Interviewer: The target is globin from Pomacea canaliculata: MVITRSWKCFYEKVCSFGVYEFLNLLTDLPEYEEAMRLIKLTSSYKFLSAMDFNAHFLSMLTIIEKCMARLEVDDLPLLEDILHKVGTDHIGRGVNPENFDLVIPPMVAGMKQMLEDKWTEKEDIAWTNFFTLMIHIMQEPAWSTSSIT

The starting minibinder is: MSASAASLREFFALADEVLRRRHGSADAPILYGDFVEAAKAVLRRDASPEVKAAFKRIRDAYIRRLPEGGEFDSLEELEEVLRR

A model of the two together, with the target as the first chain:
């Protein structure tokens, strides 16, 4: 189980390595610089001024852990509820749903660097699919209120 | 428009095109992003409850396959999800 094994390995490393060490690792990545550049270009000054990006990435780890726990017991309704609330909260704060996916490259790159030789092309594909799917579920409340519906 | 059957047929035609463009072959594994691109194109023209329910069934199938990579080996496998 690629996702379950690599998440367990990542989680254990974060617990021993330190959450702030992981956050420091993220800020050195080219993928992080690009994501922050795009977020700054597409976000209001008020949102950017109030944003604690380190706390934000830390919250993302918590959401990933909750989603992994729901997958382990096949509780898709609760997984949906968690992600729909995250998406609705972001939309309510003025985040454009089209920008939810900007965090995927830095997260994948950070996990890859932290897991080193335990990270292969399988992990790249699986985690990119996982985050793409999570982001897509977070976007669903915006679709439900679109004129198309 | 039965209508939902026509829309789902359009989805598979669009998914075939997405695979050829992105991966060079319609025989490539279907990643979640490939599904989303084709599904969004259909939803712009037919957001009926039946079409949305069909796409939710495919999405749920992707979620359950995530521990093993989160992909389908062929469009036939996606079609089989809808037949169940």
């Amino acid at each position: 189980m690629v996702i379950t094994r690599s998440w367990k390995c990542f989680y254990e490393k974060v617990c021993s390595f330190g959450v702030y060490e992981f956050l420091n690792l993220l800020t050195d990545l080219p993928e992080y610089e690009e994501a922050m550049r795009l977020i700054k270009l597409t976000s209001s000054y008020k949102f950017l001024s109030a944003m604690d990006f380190n706390a934000h990435f830390l919250s993302m780890l918590t959401i990933i852990e909750k989603c992994m726990a729901r997958l382990e017991v096949d509780d898709l309704p609760l997984l949906e509820d968690i992600l729909h609330k995250v998406g609705t909260d972001h939309i309510g704060r003025g985040v454009n749903p089209e920008n939810f996916d900007l965090v995927i490259p830095p997260m994948v790159a950070g996990m890859k660097q932290m897991l080193e030789d335990k990270w292969t092309e399988k992990e790249d594909i699986a985690w990119t699919n996982f985050f793409t799917l999570m982001i897509h579920i977070m976007q669903e409340p915006a679709w439900s209120t679109s004129s198309i519906t | 428009m039965s209508a939902s059957a026509a829309s789902l047929r359009e989805f598979f035609a669009l998914a075939d095109e997405v695979l050829r463009r992105r991966h060079g072959s319609a025989d490539a594994p279907i990643l979640y992003g490939d599904f989303v691109e084709a599904a969004k194109a259909v939803l712009r023209r037919d957001a009926s409850p039946e079409v949305k329910a069909a796409f939710k069934r495919i999405r749920d199938a992707y979620i359950r396959r995530l521990p093993e990579g989160g992909e389908f080996d062929s469009l036939e496998e996606l079609e089989e999800v809808l037949r169940r």

Designer: Every structure here is computed, so each effect on binding is a prediction rather than a measurement.

Interviewer: Would you keep or drop a candidate with binder mutations A47L and Y62W?

Designer: Drop it; predicted binding suffers. L47, in a loop, only grazes target W143 and T145, while W62, in helix 3, brushes target L133 as tyrosine does. The added bulk seems to buy little.

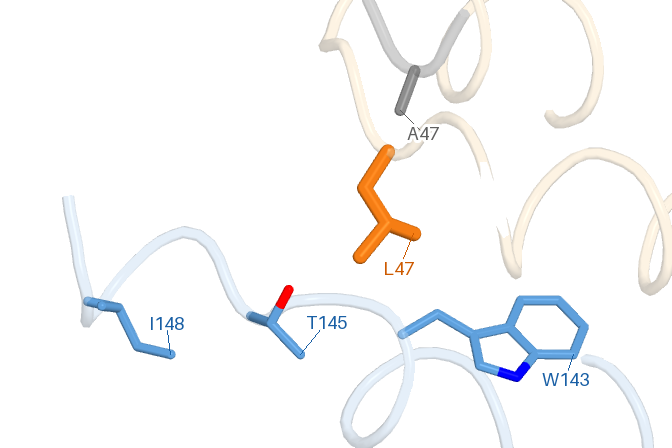
A47L near target W143, T145 and I148, with the old side chain gray, the new one orange and target residues blue. Each close-up shows one of several predicted models, with close polar atoms joined by dashes; the text goes by what most predictions agree on, which may be fewer bonds.

Interviewer: Suppose someone swaps in L43P, R59M and I63V. Is that an upgrade?

Designer: No, a large predicted downgrade, with no reliable placement on the target. Methionine cannot make R59's salt bridges to target E80 and E140, valine shortens a hydrophobic contact, and proline may disrupt helix 2.

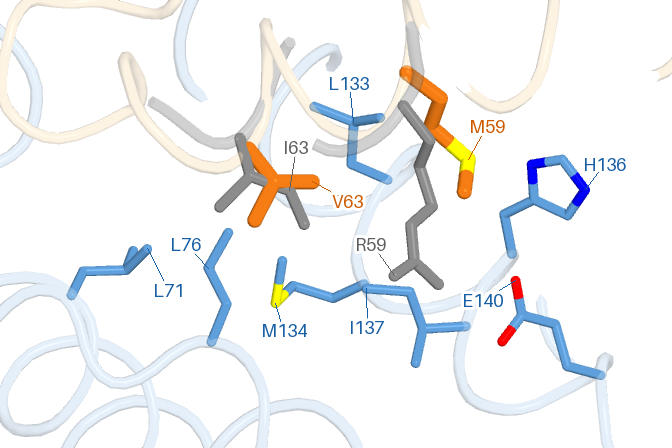
R59M and I63V with target L76, L133, I137 and E140.

Interviewer: What is the expected affinity change for L66H with E68K?

Designer: A decrease. L66, in helix 3, sits against target L71, F130 and L133, a greasy patch that probably suits polar histidine less. The L133 contact goes, loop residue 68 leaves target M1, and the binder shifts.

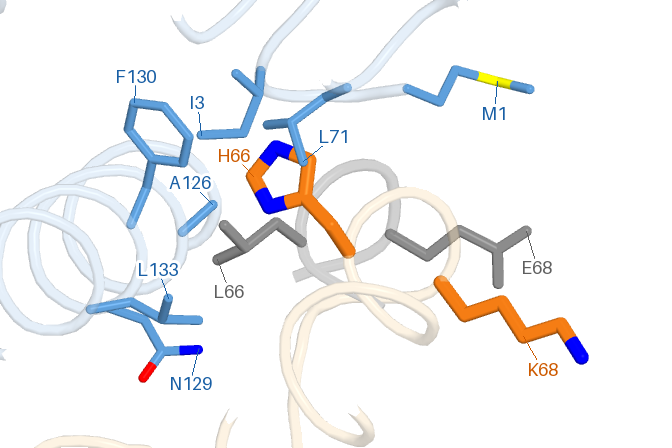
L66H and E68K with target M1, L71, F130 and L133.

Interviewer: What do V36F and Y62F do to affinity?

Designer: They raise predicted affinity greatly, making this the parent. In helix 2, V36 rests on target H136; the larger aromatic ring also reaches W143 and I148. Binder residue 62 still just brushes target L133, so F36 is the likelier cause, though neither mutation is isolated.

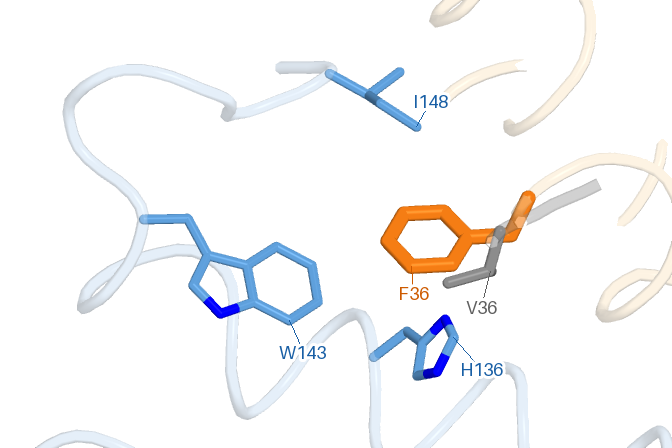
V36F with target H136, W143 and I148.

Interviewer: Would you keep Y32F with F62L?

Designer: Drop it; modelled binding suffers badly. Without its hydroxyl, residue 32 in helix 2 loses target T132 and H136, and binder F36 loses target W143. Position 62 stays marginal.

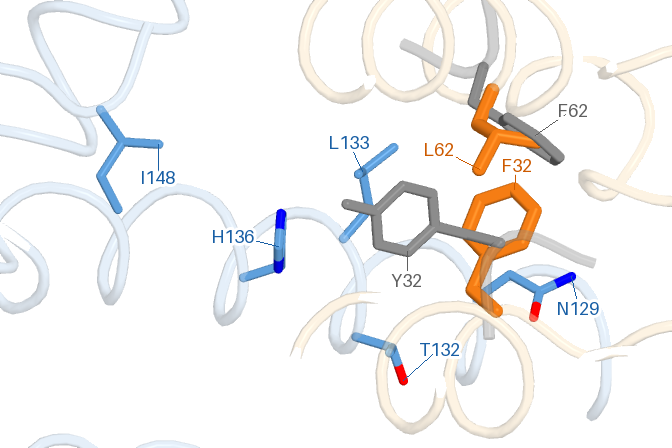
Y32F and F62L with target N129, T132, L133 and H136.

Interviewer: Would F62Y with P67L be an upgrade?

Designer: No, a steep predicted downgrade. Loop residue P67 makes a backbone hydrogen bond with target I3. Leucine still touches target L71 but loses that bond, perhaps because proline's rigidity shapes the loop. Y62 makes no lasting contact, and the binder shifts.

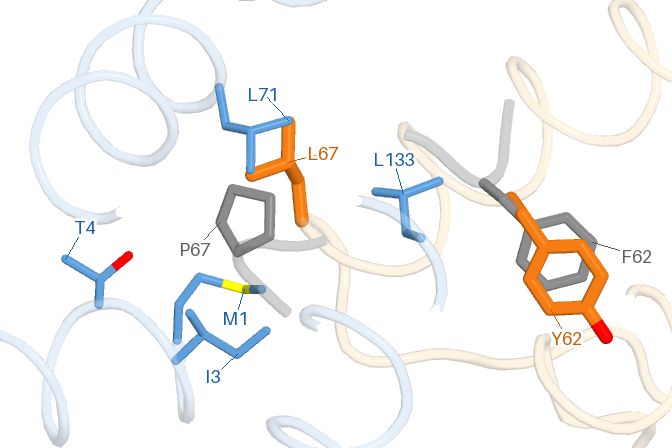
P67L and F62Y with target I3, L71 and L133.

Interviewer: What affinity change is expected from K52R, D60E and P67A?

Designer: A decrease. In helix 3, R52 gains hydrogen bonds to the target backbone at S144 and S147, while E60 keeps a negative charge beside target E80. Alanine also loses the bond to target I3, suggesting that leucine's bulk is not the whole problem.

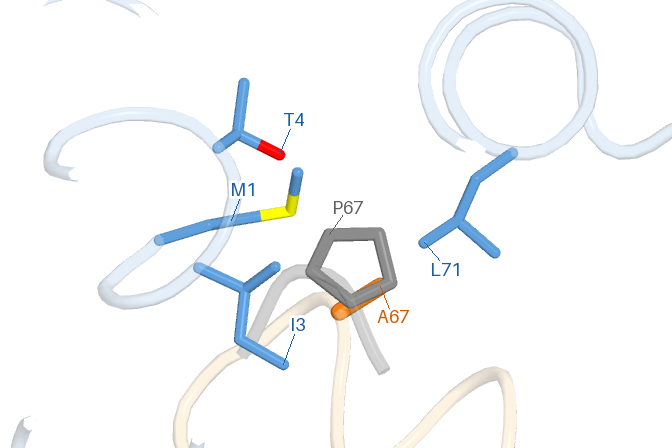
P67A with target M1, I3 and L71.

Interviewer: What do F55I and P67F do to affinity?

Designer: They lower it sharply in the prediction. Residue 55, in helix 3, gives up target I148. F67 lies against target L71 and E72, but the I3 bond again disappears and the binder shifts.

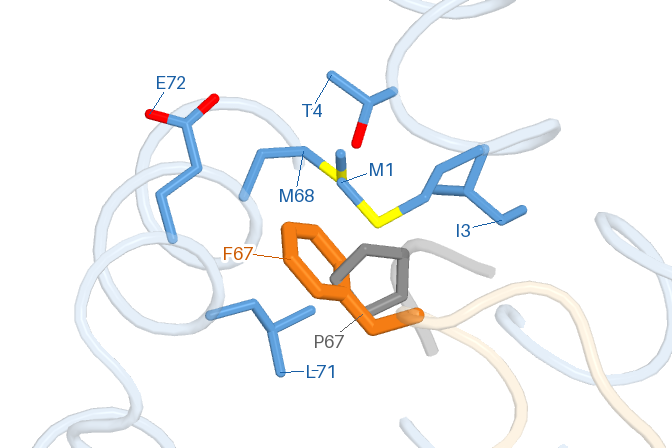
P67F with target I3, L71 and E72.

Interviewer: Keep or drop Y32F with R64A?

Designer: Drop it; predicted binding suffers heavily. F32 retains tyrosine's contacts here, but alanine strips helix 3 of a salt bridge to target D74 and a contact with L76. The binder shifts, and its F36 loses target W143 and I148. Either mutation could contribute.

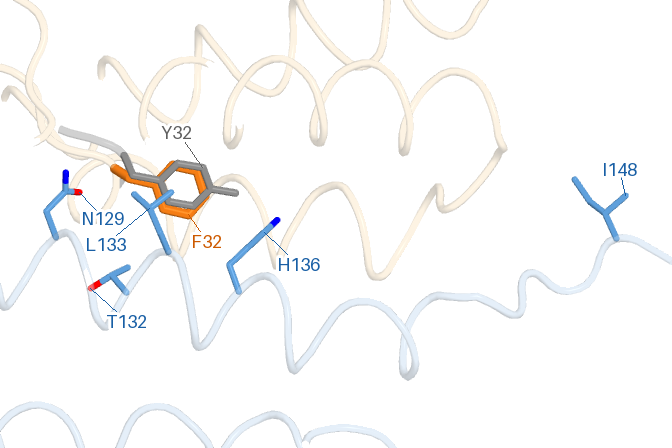
Y32F with target N129, T132, L133 and H136.

Interviewer: Suppose Y32G, F55D and I63Y go in. An upgrade?

Designer: No, a major computed downgrade, with a different binding arrangement. Glycine removes the ring lying on target T132, L133 and H136. D55 trades target I148 for a hydrogen bond to H136. Y63, perhaps too bulky for isoleucine's place, loses target L79, L133 and I137.

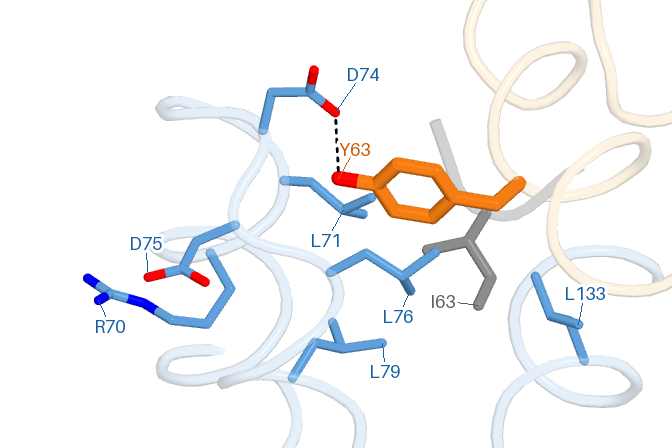
I63Y with target L71, L76, L79 and L133.

Interviewer: What is the expected change for K56T, I63Y and G69W?

Designer: A large decrease in affinity, with no dependable complex to inspect. In the parent, K56 touches target T149, I63 occupies a hydrophobic patch, and G69's backbone bonds to target N129. Large rings may not fit the latter two sites.

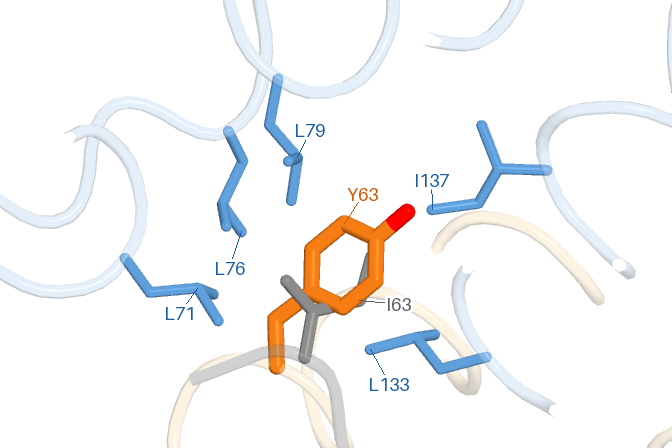
I63Y with target L76, L79, L133 and I137.

Interviewer: What do Y32I and R59K do to affinity?

Designer: They lower predicted affinity. K59 preserves the salt bridges to target E80 and E140, so suspicion falls on I32. It loses target H136, while binder F36 loses target W143.

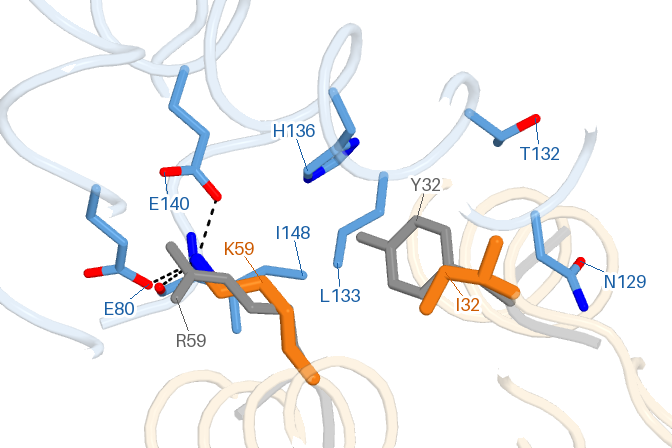
R59K and Y32I with target E80, H136 and E140.

Interviewer: Would you keep L31S with K40R?

Designer: Keep it; predicted binding improves, and this becomes the parent. The contacts don't readily explain why. Loop residue S31 gives up leucine's packing against target I125 and N129, and position 40 in helix 2 has no stable partner before or after.

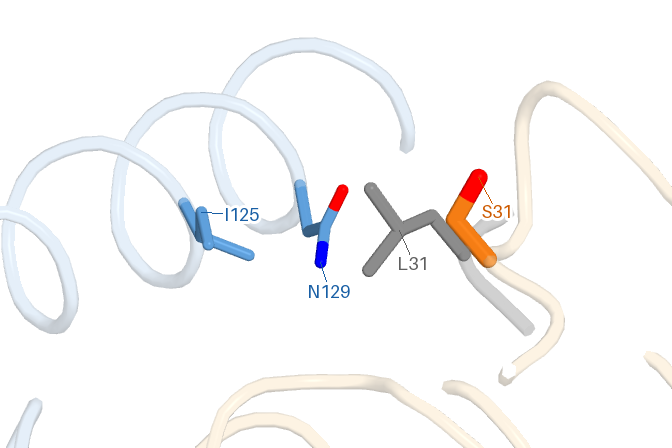
L31S with target I125 and N129.

Interviewer: Would K52G with P67T be an upgrade?

Designer: No, a predicted downgrade. Glycine removes a lysine that skims the target's tail, and may loosen helix 3. T67 bonds to the backbone of target M1 and V2 instead of V2 and I3, and loses proline's packing against M1 and L71.

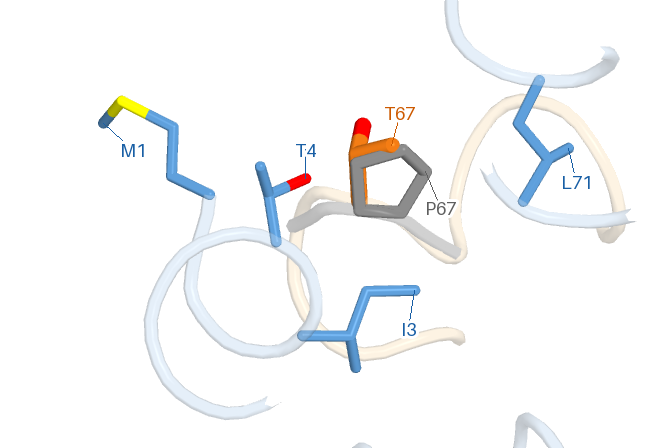
P67T with target M1, I3 and L71.

Interviewer: What affinity change is expected for F36K, L43F and K52R?

Designer: A large decrease. K36 keeps target H136 but loses W143 and I148, supporting the idea that a ring suits this spot. F43 holds target I148 but loses S146, and R52 remains peripheral. Binder F35, F55 and K56 also let go of target I148.

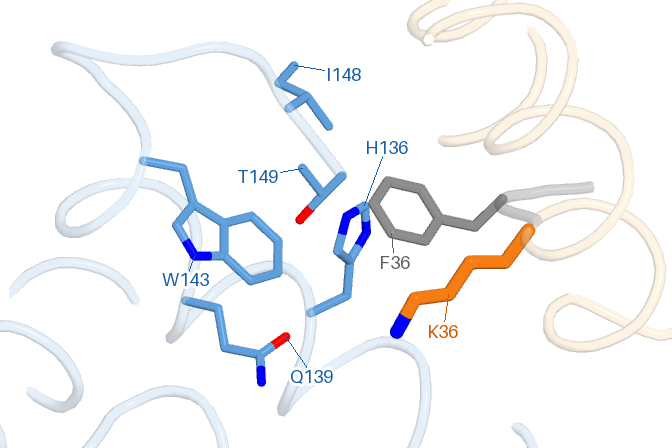
F36K with target H136, W143 and I148.

Interviewer: What do L43V, R59K and E68D do to affinity?

Designer: They raise modelled affinity, giving a new parent. The smaller V43 still meets target I148, K59 retains the bridges to target E80 and E140, and D68 still grazes target M1. Binder A39 now reaches target I148, and binder K52 bonds to the backbone of target T145 and S147. The tail may fit more snugly, but no single mutation earns the credit.

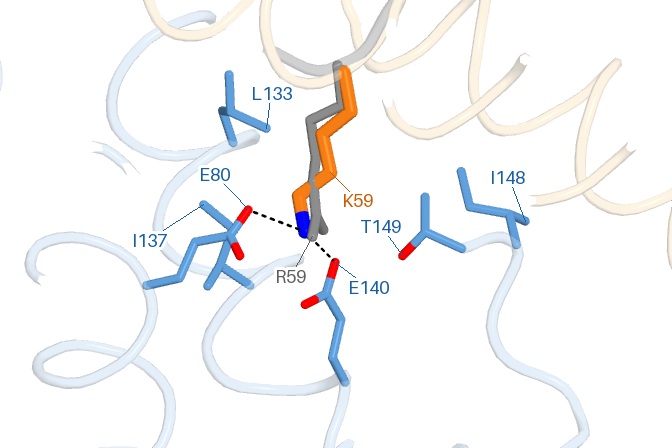
R59K with target E80, I137, E140 and T149.

Interviewer: Keep or drop I63K with D68F?

Designer: Drop it; predicted binding suffers, although K63 gains a salt bridge to target E80 and F68 settles against target M1. K63 loses target I137, and binder K56 loses its own bridge to E80. Placing a charge among the target's leucines is probably costly.

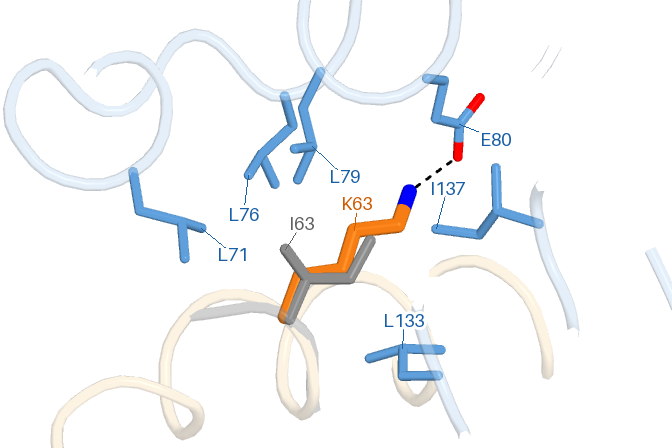
I63K with target L76, L79, E80, L133 and I137.

Interviewer: Suppose someone swaps in D60E and G70R. An upgrade?

Designer: No, a large predicted downgrade. E60 still touches target L76 beside the like-charged E80. R70 loses glycine's light contact with target N129, and neighbouring G69 loses its hydrogen bond there. The loop may need glycine's flexibility, though D60E could share the blame.

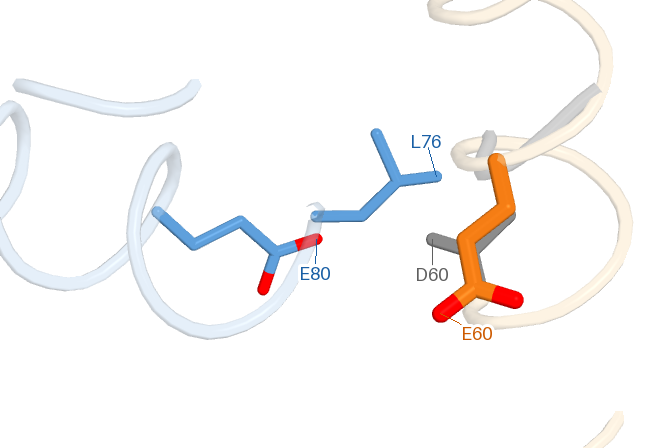
D60E with target L76 and E80.

Interviewer: Which candidate is best overall?

Designer: The one carrying L31S, V36F, K40R, L43V, R59K, Y62F and E68D. Its interface is confidently modelled, and its predicted binding is far better than the starting design's.

Its sequence is: MSASAASLREFFALADEVLRRRHGSADAPISYGDFFEAARAVVRRDASPEVKAAFKRIKDAFIRRLPDGGEFDSLEELEEVLRR

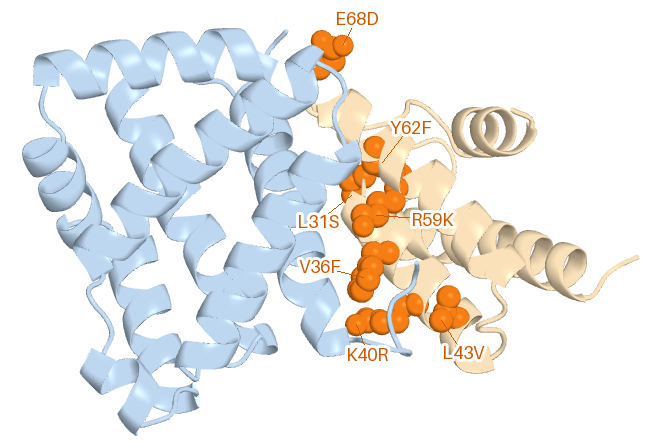
The final complex, with the target pale blue, the binder pale orange and side chains that differ from the start as orange spheres.

Interviewer: What does this target want from a binder?

Designer: The predictions favor hydrophobic packing bordered by positive charges, though grouped mutations make each preference an inference. Binder F36 spans target H136, W143 and I148, while binder F35, A39, V43 and F55 gather around that same I148. Binder Y32 covers target L133 and H136, and aliphatic I63 and L66 suit the patch of target L71, L76, F130, L133 and I137.

On the binder's polar edge, K56 and lysine or arginine at 59 meet the target's E80 and E140 region, and R64 pairs with target D74. In the binder's loop, the predictions favor proline at 67 for backbone bonding to target V2 and I3, and glycines at 69 and 70 near target N129. They disfavor replacing Y32 or P67, putting charge at 36 or 63, making 66 polar, and crowding 63, 69 or 70 with large side chains.